Side-chain edits in a nanobody against S-adenosylmethionine decarboxylase proenzyme

The target is S-adenosylmethionine decarboxylase proenzyme from a Euryarchaeota archaeon.

Target sequence: MSIGVHLVADLRGVSASKISKLPLMKEIMESAVKSGGLTKIRSHYHQFSPTGVSGVILLAESHLSFHTWPEYGFVALDIFTCGPTENAEAAFEYIIDKLSPVSVEYKKIERGAEFPRGVQKDKSQAAAAIS

Starting nanobody, numbered sequentially like the target rather than by an antibody scheme: QVQLQESGGGLVQAGGSLRLSCAASGRINYIFYMGWYRQAPGKERELVATISLTGRTKYADSVRGRFTIARDNAKNTVYLQMNSLNPEDTAVYYCNADIVSEDRPGLHDYWGQGTQVTVSS

Folding the sequences together gives this model.
Amino acid sequence: MSIGVHLVADLRGVSASKISKLPLMKEIMESAVKSGGLTKIRSHYHQFSPTGVSGVILLAESHLSFHTWPEYGFVALDIFTCGPTENAEAAFEYIIDKLSPVSVEYKKIERGAEFPRGVQKDKSQAAAAIS
Amino acid sequence: QVQLQESGGGLVQAGGSLRLSCAASGRINYIFYMGWYRQAPGKERELVATISLTGRTKYADSVRGRFTIARDNAKNTVYLQMNSLNPEDTAVYYCNADIVSEDRPGLHDYWGQGTQVTVSS
Repeated sequence: MSIGVHLVADLRGVSASKISKLPLMKEIMESAVKSGGLTKIRSHYHQFSPTGVSGVILLAESHLSFHTWPEYGFVALDIFTCGPTENAEAAFEYIIDKLSPVSVEYKKIERGAEFPRGVQKDKSQAAAAIS
Repeated sequence: QVQLQESGGGLVQAGGSLRLSCAASGRINYIFYMGWYRQAPGKERELVATISLTGRTKYADSVRGRFTIARDNAKNTVYLQMNSLNPEDTAVYYCNADIVSEDRPGLHDYWGQGTQVTVSS
């Protein structure tokens, strides 16, 4: 039981061409959010010179952030969610699939483990077997 | 050199349980997905269950609620707990995994040789 889950990963051996420039990174990360069924509120990205991108996407459920080091083929990635863990996991898997790293170091960290996360038992679940 | 080895198949009475295991061996960097497919005589191979690197699972509708997939990343092993078996579950069960290995670049698809599960009525 926990308030949320933090997915943290180091991706290594990523092609520099995939992680050098803002347009492609934005496309990948925005698509990952959509693919995972996460709800974007807003995002901010920064292009470093000559290469490298950092970004953050504020989500209704929390956030996604990333930093790239094309010179090392390395991406630092995290997704925090107070919503369904499956959504964040799907977004993360999309990113791994698109970036095709040679290796992945991954941790799933429970946040606020002493507090219940499922407290959002709202009326929409009770009112409808509607999809 | 990456190899998948299934175990745990056999003959069981309807209503019974079996647990299948599949161990991946070789010089593995990571396993993106592991899972189980099955093929009954005269039928196409069908998905049973998968589990991703992050632990996200998918199940065929025909086995949902009866089968549980789990993975032990330390042992590069996937398990399929099969409960409430019926004769329609009779098939050869194949382990499948998408793996990035040290032996060659990129993600590659691997299959085990299969293990027979027979459910008698």

All structures and binding outcomes described here come from computation, and none has been measured.

The first mutant carries V100R in the nanobody's CDR3, where valine rests against the target's V102. It comes out ahead of the starting design in the prediction and becomes the incumbent, the design on which further edits are made. Arginine keeps the V102 contact and adds hydrogen bonds to the backbone of target residues S100 and P101. Its long, positively charged side chain probably suits a loop that offers backbone oxygens beside an acidic helix.

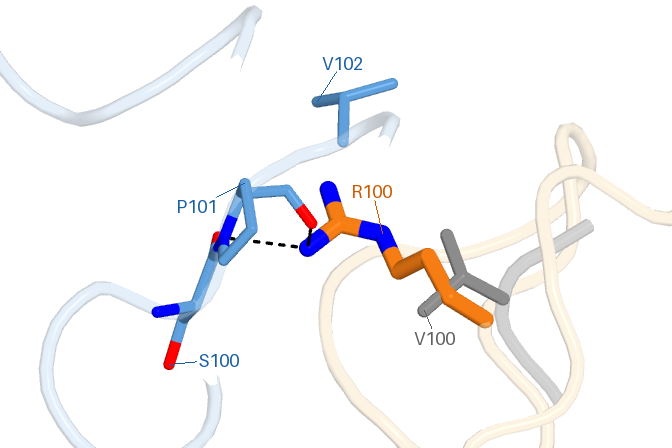
V100R beside target residues S100, P101 and V102, with the old side chain in gray, the new one in orange and the target's residues in blue. The close-ups each come from a single predicted structure, whose polar contacts are dashed; the discussion ignores those that don't recur across predictions.

F32Y adds a hydroxyl to a CDR1 ring that lies against E93, I96 and D97 on the target's helix. The predicted effect is strongly negative, and the incumbent stays. The mutant yields no reliable model of the complex, so its contacts are unknown. One possibility is that the site has little room for a longer side chain with a polar tip.

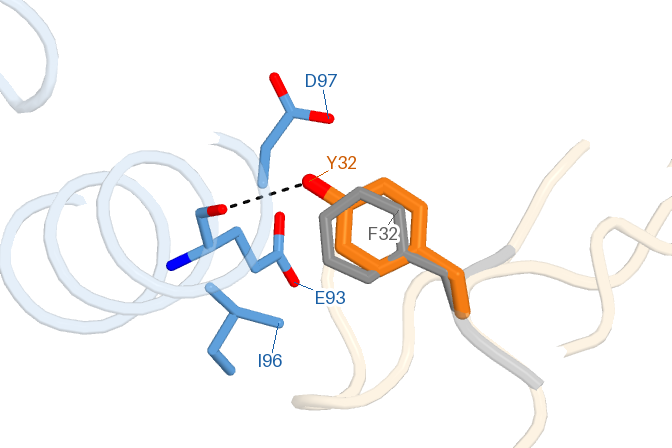
F32Y with target residues E93, I96 and D97.

F32D exchanges the same phenylalanine, with its contacts to the target's E93, I96 and D97, for a short acid. The calculation heavily disfavors it and finds no convincing bound arrangement. Aspartate would offer little nonpolar surface to I96 while bringing a negative charge close to the target's carboxylates.

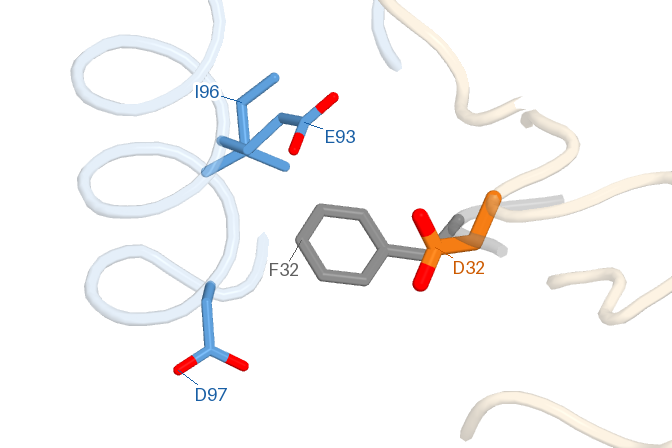
F32D with target residues E93, I96 and D97.

Y30A shortens a CDR1 tyrosine that spreads across the target's I96, P101, V102, S103 and V104 and hydrogen-bonds to the backbone of P101. This mutant comes out far behind in the prediction. It cannot be placed on the target with confidence, presumably because a methyl group replaces neither the broad ring nor its hydrogen bond.

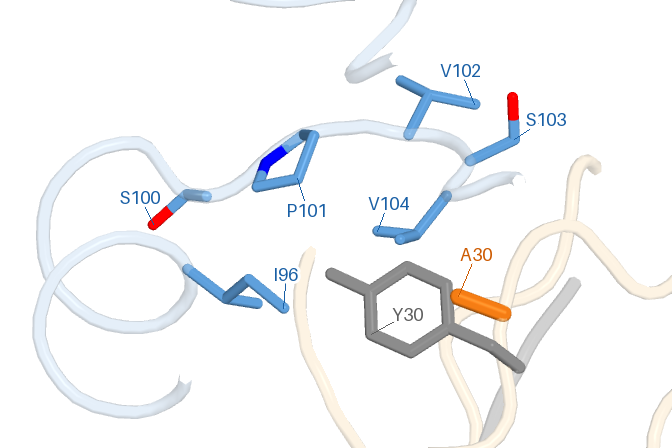
Y30A with target residues I96 and S100 through V104.

F32L puts a branched aliphatic side chain in place of the ring that touches the target's E93, I96 and D97. The edit is computed to be highly favorable, and the incumbent now carries both V100R and F32L. Leucine touches the same residues, while the nanobody's Y33 and S52 gain packing against E93. Elsewhere, the nanobody's D98 approaches the like-charged D97, and its R100 loses the hydrogen bond to the target's S100. A smaller group that is still nonpolar may let the neighboring side chains settle more closely onto the helix.

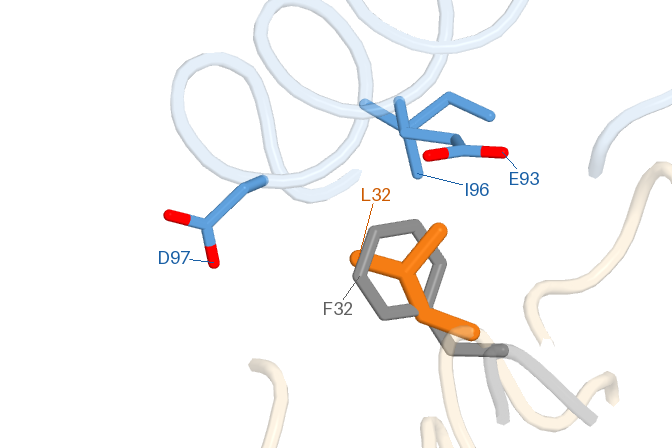
F32L with target residues E93, I96 and D97.

In CDR2, R56M removes the charge of an arginine that lies along the target's E86 and A90 and forms a salt bridge with E93. It is predicted to be strongly deleterious. Methionine still touches E86 and A90, but the salt bridge is gone and the nanobody's S52 no longer packs against E93. Similar packing without the charge is evidently a poor substitute on so acidic a helix.

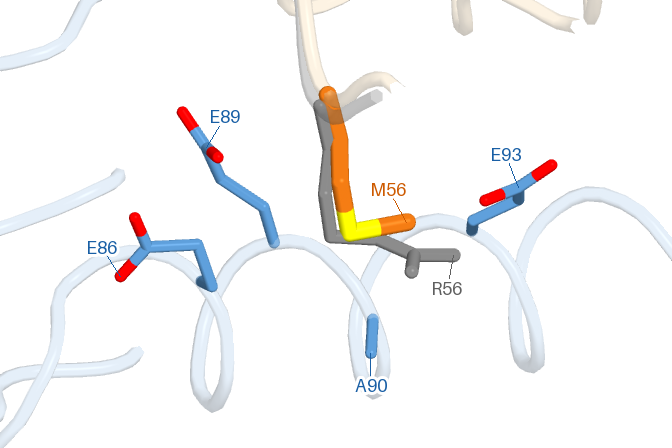
R56M with target residues E86, E89, A90 and E93.

T54S takes a methyl group from a CDR2 threonine. That residue nestles against the target's E89, F92 and Y106, hydrogen-bonds to E93 and makes a backbone hydrogen bond with K108. The calculation disfavors the mutant by a wide margin. Serine keeps the same packing partners and the K108 bond, yet loses the bond to E93 despite having a hydroxyl of its own. Threonine's branch probably holds the hydroxyl in the proper orientation, besides filling space near the aromatic rings.

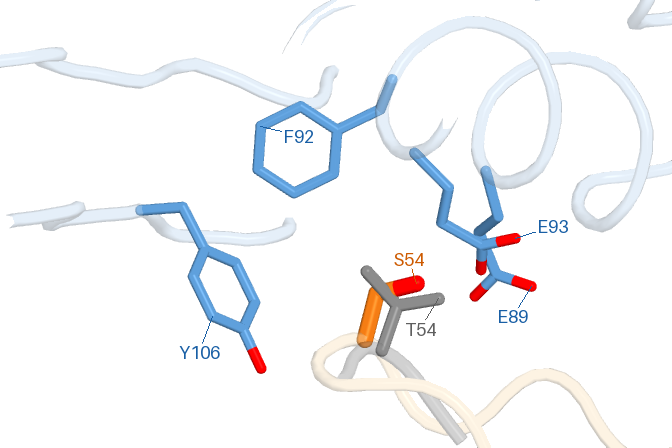
T54S with target residues E89, F92, E93 and Y106.

R100K swaps one base for another in CDR3, where the incumbent's arginine touches the target's V102 and hydrogen-bonds to the backbone of P101. The edit is predicted to be neutral, and arginine is retained. Lysine preserves the V102 contact without the hydrogen bond. The earlier gain over valine may therefore owe more to length or positive charge, which both bases share, than to that particular bond.

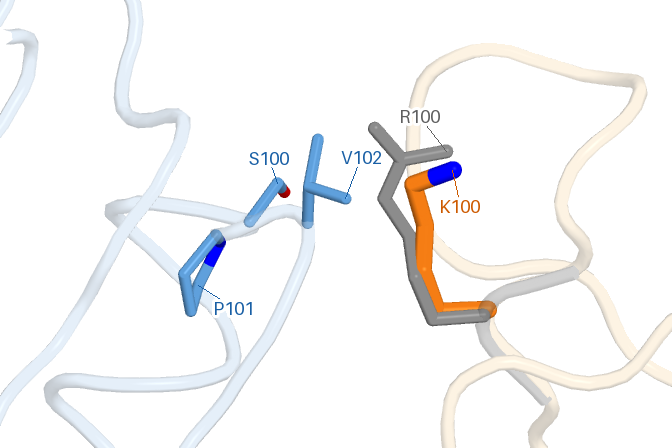
R100K with target residues S100, P101 and V102.

L32Q places an amide where the incumbent's leucine meets the target's E93, I96 and D97. The result is computed to be very unfavorable, and no dependable complex emerges. Glutamine is uncharged and close to leucine in size, which points to polarity as the likely difficulty beside I96.

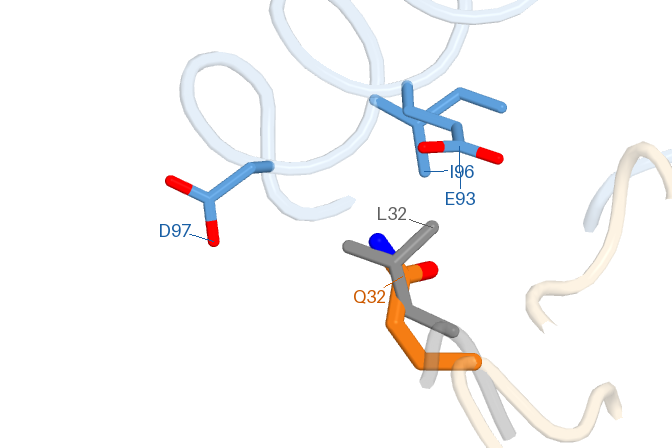
L32Q with target residues E93, I96 and D97.

Y30K substitutes lysine for the tyrosine that covers the target's I96 and P101 through V104 and bonds to the P101 backbone. Its predicted effect is negative and large. The binding geometry is left uncertain. Since both a small side chain and a long charged one fare poorly here, the patch seems to call for a broad, flat ring.

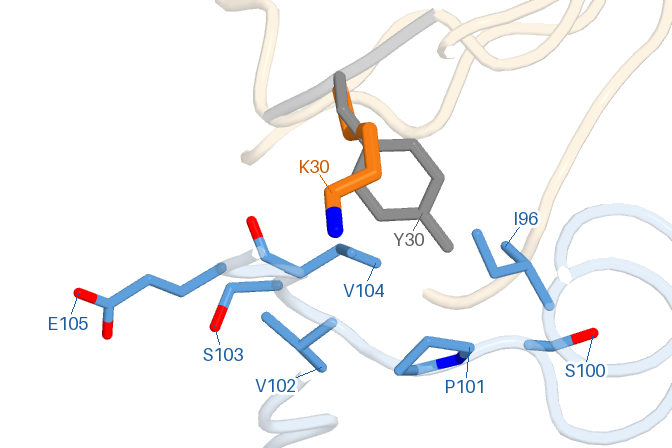
Y30K, laid onto the earlier design's pose, with target residues I96 and S100 through E105.

With L32H, an imidazole replaces the leucine lying against the target's E93, I96 and D97. The mutant falls well behind the incumbent in the prediction and has no trustworthy bound model. Histidine is smaller than phenylalanine, so reduced bulk alone appears insufficient when the side chain is also polar.

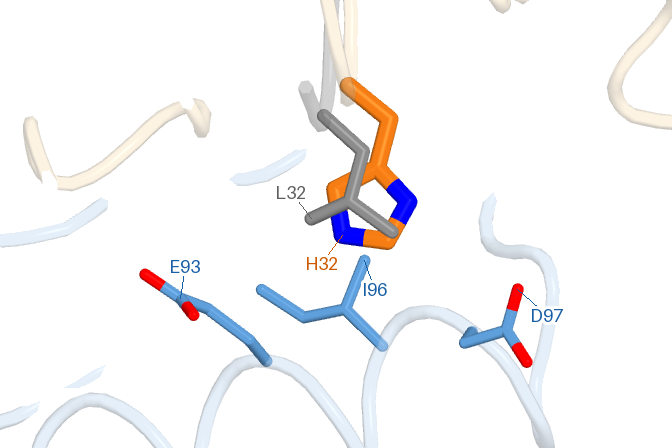
L32H with target residues E93, I96 and D97.

L32R brings a positive charge to the position where leucine touches the target's I96 and the acidic E93 and D97. The calculation strongly disfavors this edit. Arginine does form a salt bridge with D97, but leucine's packing disappears. The nanobody's Y33 also loses its hydrogen bond and packing with E93, and its Y30 stops packing against P101, although T54 gains contact with E93 and R100 with P101. The new ion pair apparently cannot repay the loss of nonpolar contact and the disturbance to its neighbors.

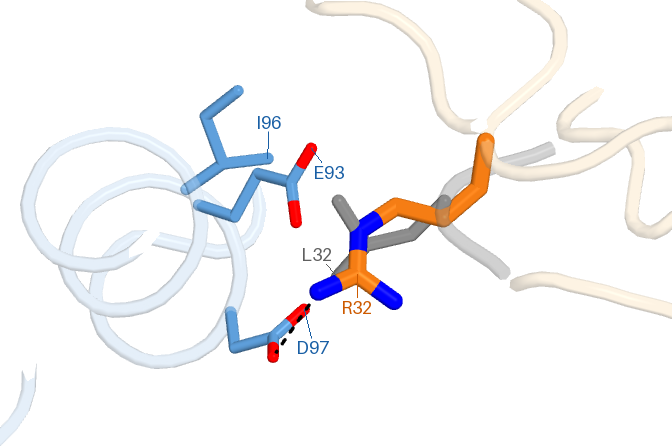
L32R with target residues E93, I96 and D97.

Y33N replaces a CDR1 tyrosine that both leans on the target's E93 and hydrogen-bonds to it. The edit is predicted to be deleterious. Asparagine makes no lasting contact with the target, and the accompanying separation of the nanobody's D98 from the target's D97 does not compensate. An amide can donate a hydrogen bond, but this one is probably too short to reach E93.

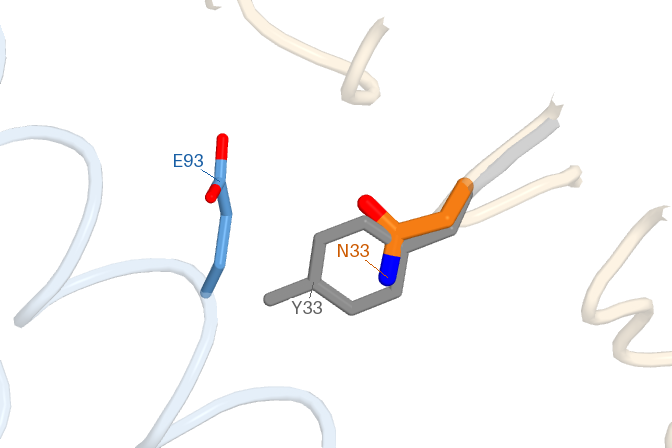
Y33N with target residue E93.

L107Y enlarges a CDR3 leucine that only grazes the target's I96, D97 and S100. The predicted effect is sharply negative. Tyrosine hydrogen-bonds to the backbone of I96 and lies against D97 and S100, and the nanobody's D98 is no longer close to D97. However, the nanobody's L32 and Y33 both lose their packing against E93. The larger ring may wedge CDR1 away from the helix, trading central contacts for peripheral ones.

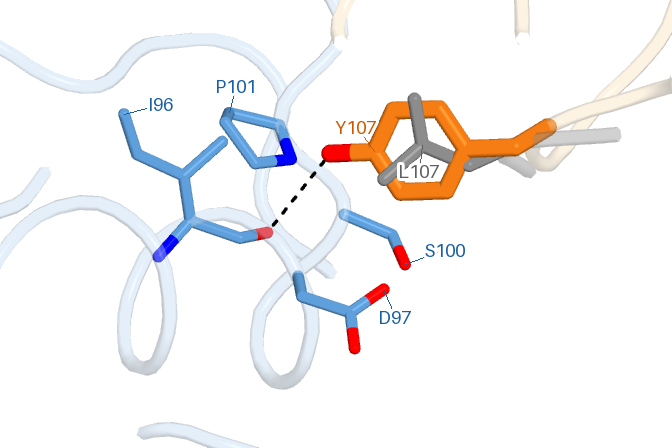
L107Y with target residues I96, D97, S100 and P101.

Y33E puts an acid in place of the tyrosine that packs against and hydrogen-bonds to the target's E93. This mutant comes out behind in the prediction. Like asparagine, glutamate finds no stable contact with the target. It could also repel E93, but the similar outcomes suggest that the shared loss of tyrosine's ring and hydroxyl is the main cost.

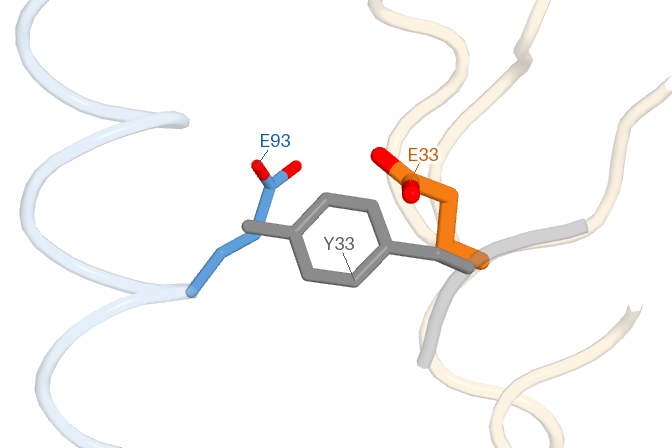
Y33E with target residue E93.

T54E introduces glutamate where threonine touches the target's E89, F92 and Y106 and is hydrogen-bonded to E93 and, through the backbone, K108. It is computed to be highly unfavorable, with no credible placement of the nanobody. A longer, negatively charged side chain would probably crowd this site and repel E89 and E93, without supplying the hydroxyl that threonine donates from.

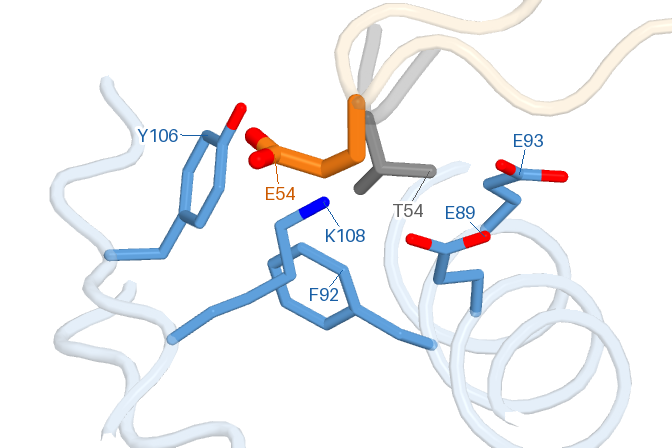
T54E, laid onto the earlier design's pose, with target residues E89, F92, E93, Y106 and K108.

R104E reverses the charge of a CDR3 arginine that has no persistent contact with the target. The edit is favored by the calculation, and the mutant becomes the incumbent. Glutamate makes no persistent contact either, so the contacts do not explain the gain. An effect on the loop's conformation is possible but unproven.

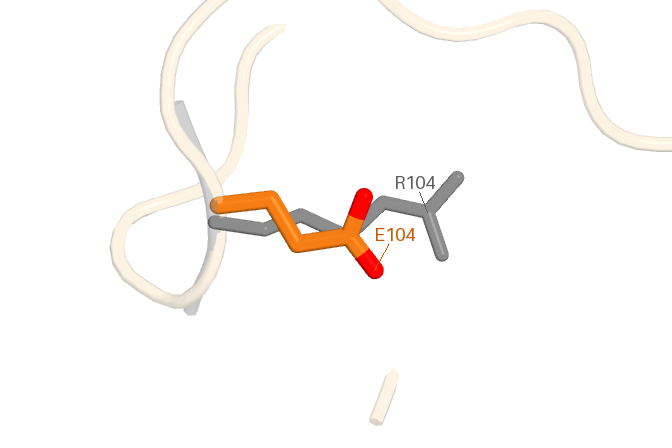
R104E, with no target residue close enough to be drawn.

The best design overall combines F32L, V100R and R104E. It comes out far ahead of the starting nanobody in the prediction, and its interface is modelled with confidence.

Final sequence: QVQLQESGGGLVQAGGSLRLSCAASGRINYILYMGWYRQAPGKERELVATISLTGRTKYADSVRGRFTIARDNAKNTVYLQMNSLNPEDTAVYYCNADIRSEDEPGLHDYWGQGTQVTVSS

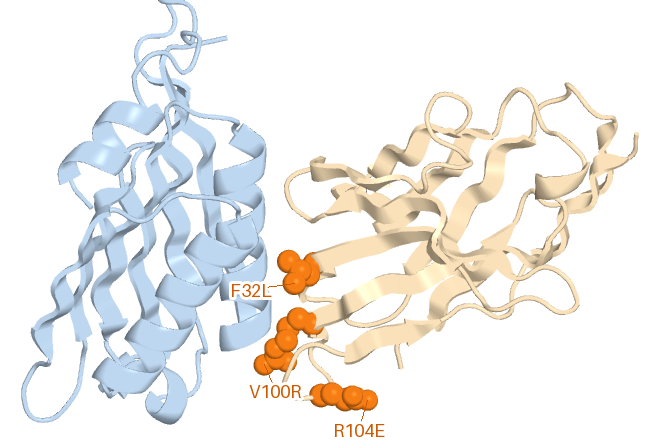
The whole final complex, with the target in pale blue, the nanobody in pale orange and the side chains that differ from the start as orange spheres.

The predictions favor a binder that surrounds the target's E93 with well-placed partners. In this nanobody, Y33, S52 and T54 hydrogen-bond to it and R56 supplies a salt bridge. The preferred side chains are tyrosine at 33 for its reach, threonine at 54 for its branched hydroxyl and arginine at 56 for its charge. Even the conservative step to serine at 54 carries a large predicted cost.

Next to this polar cluster, the calculations favor nonpolar cover for the target's I96 and the adjoining loop and strand. Binder position 30 does best with tyrosine, and position 32 with a compact hydrophobe, leucine being much preferred to phenylalanine. Position 100 suits a long basic side chain, either arginine or lysine, against the target's V102. The nanobody's N29 and L53 also make backbone-mediated hydrogen bonds with the target's V102 and Y106, respectively, though neither position has been varied. Glutamate is favored over arginine at binder position 104, for reasons that remain unclear.

The predictions argue against polar or charged side chains at binder position 32, acids facing the target's E89 and E93, and a bulky ring at binder position 107. On this surface, a new salt bridge or hydrogen bond is expected to be a poor bargain when it displaces the contacts around E93.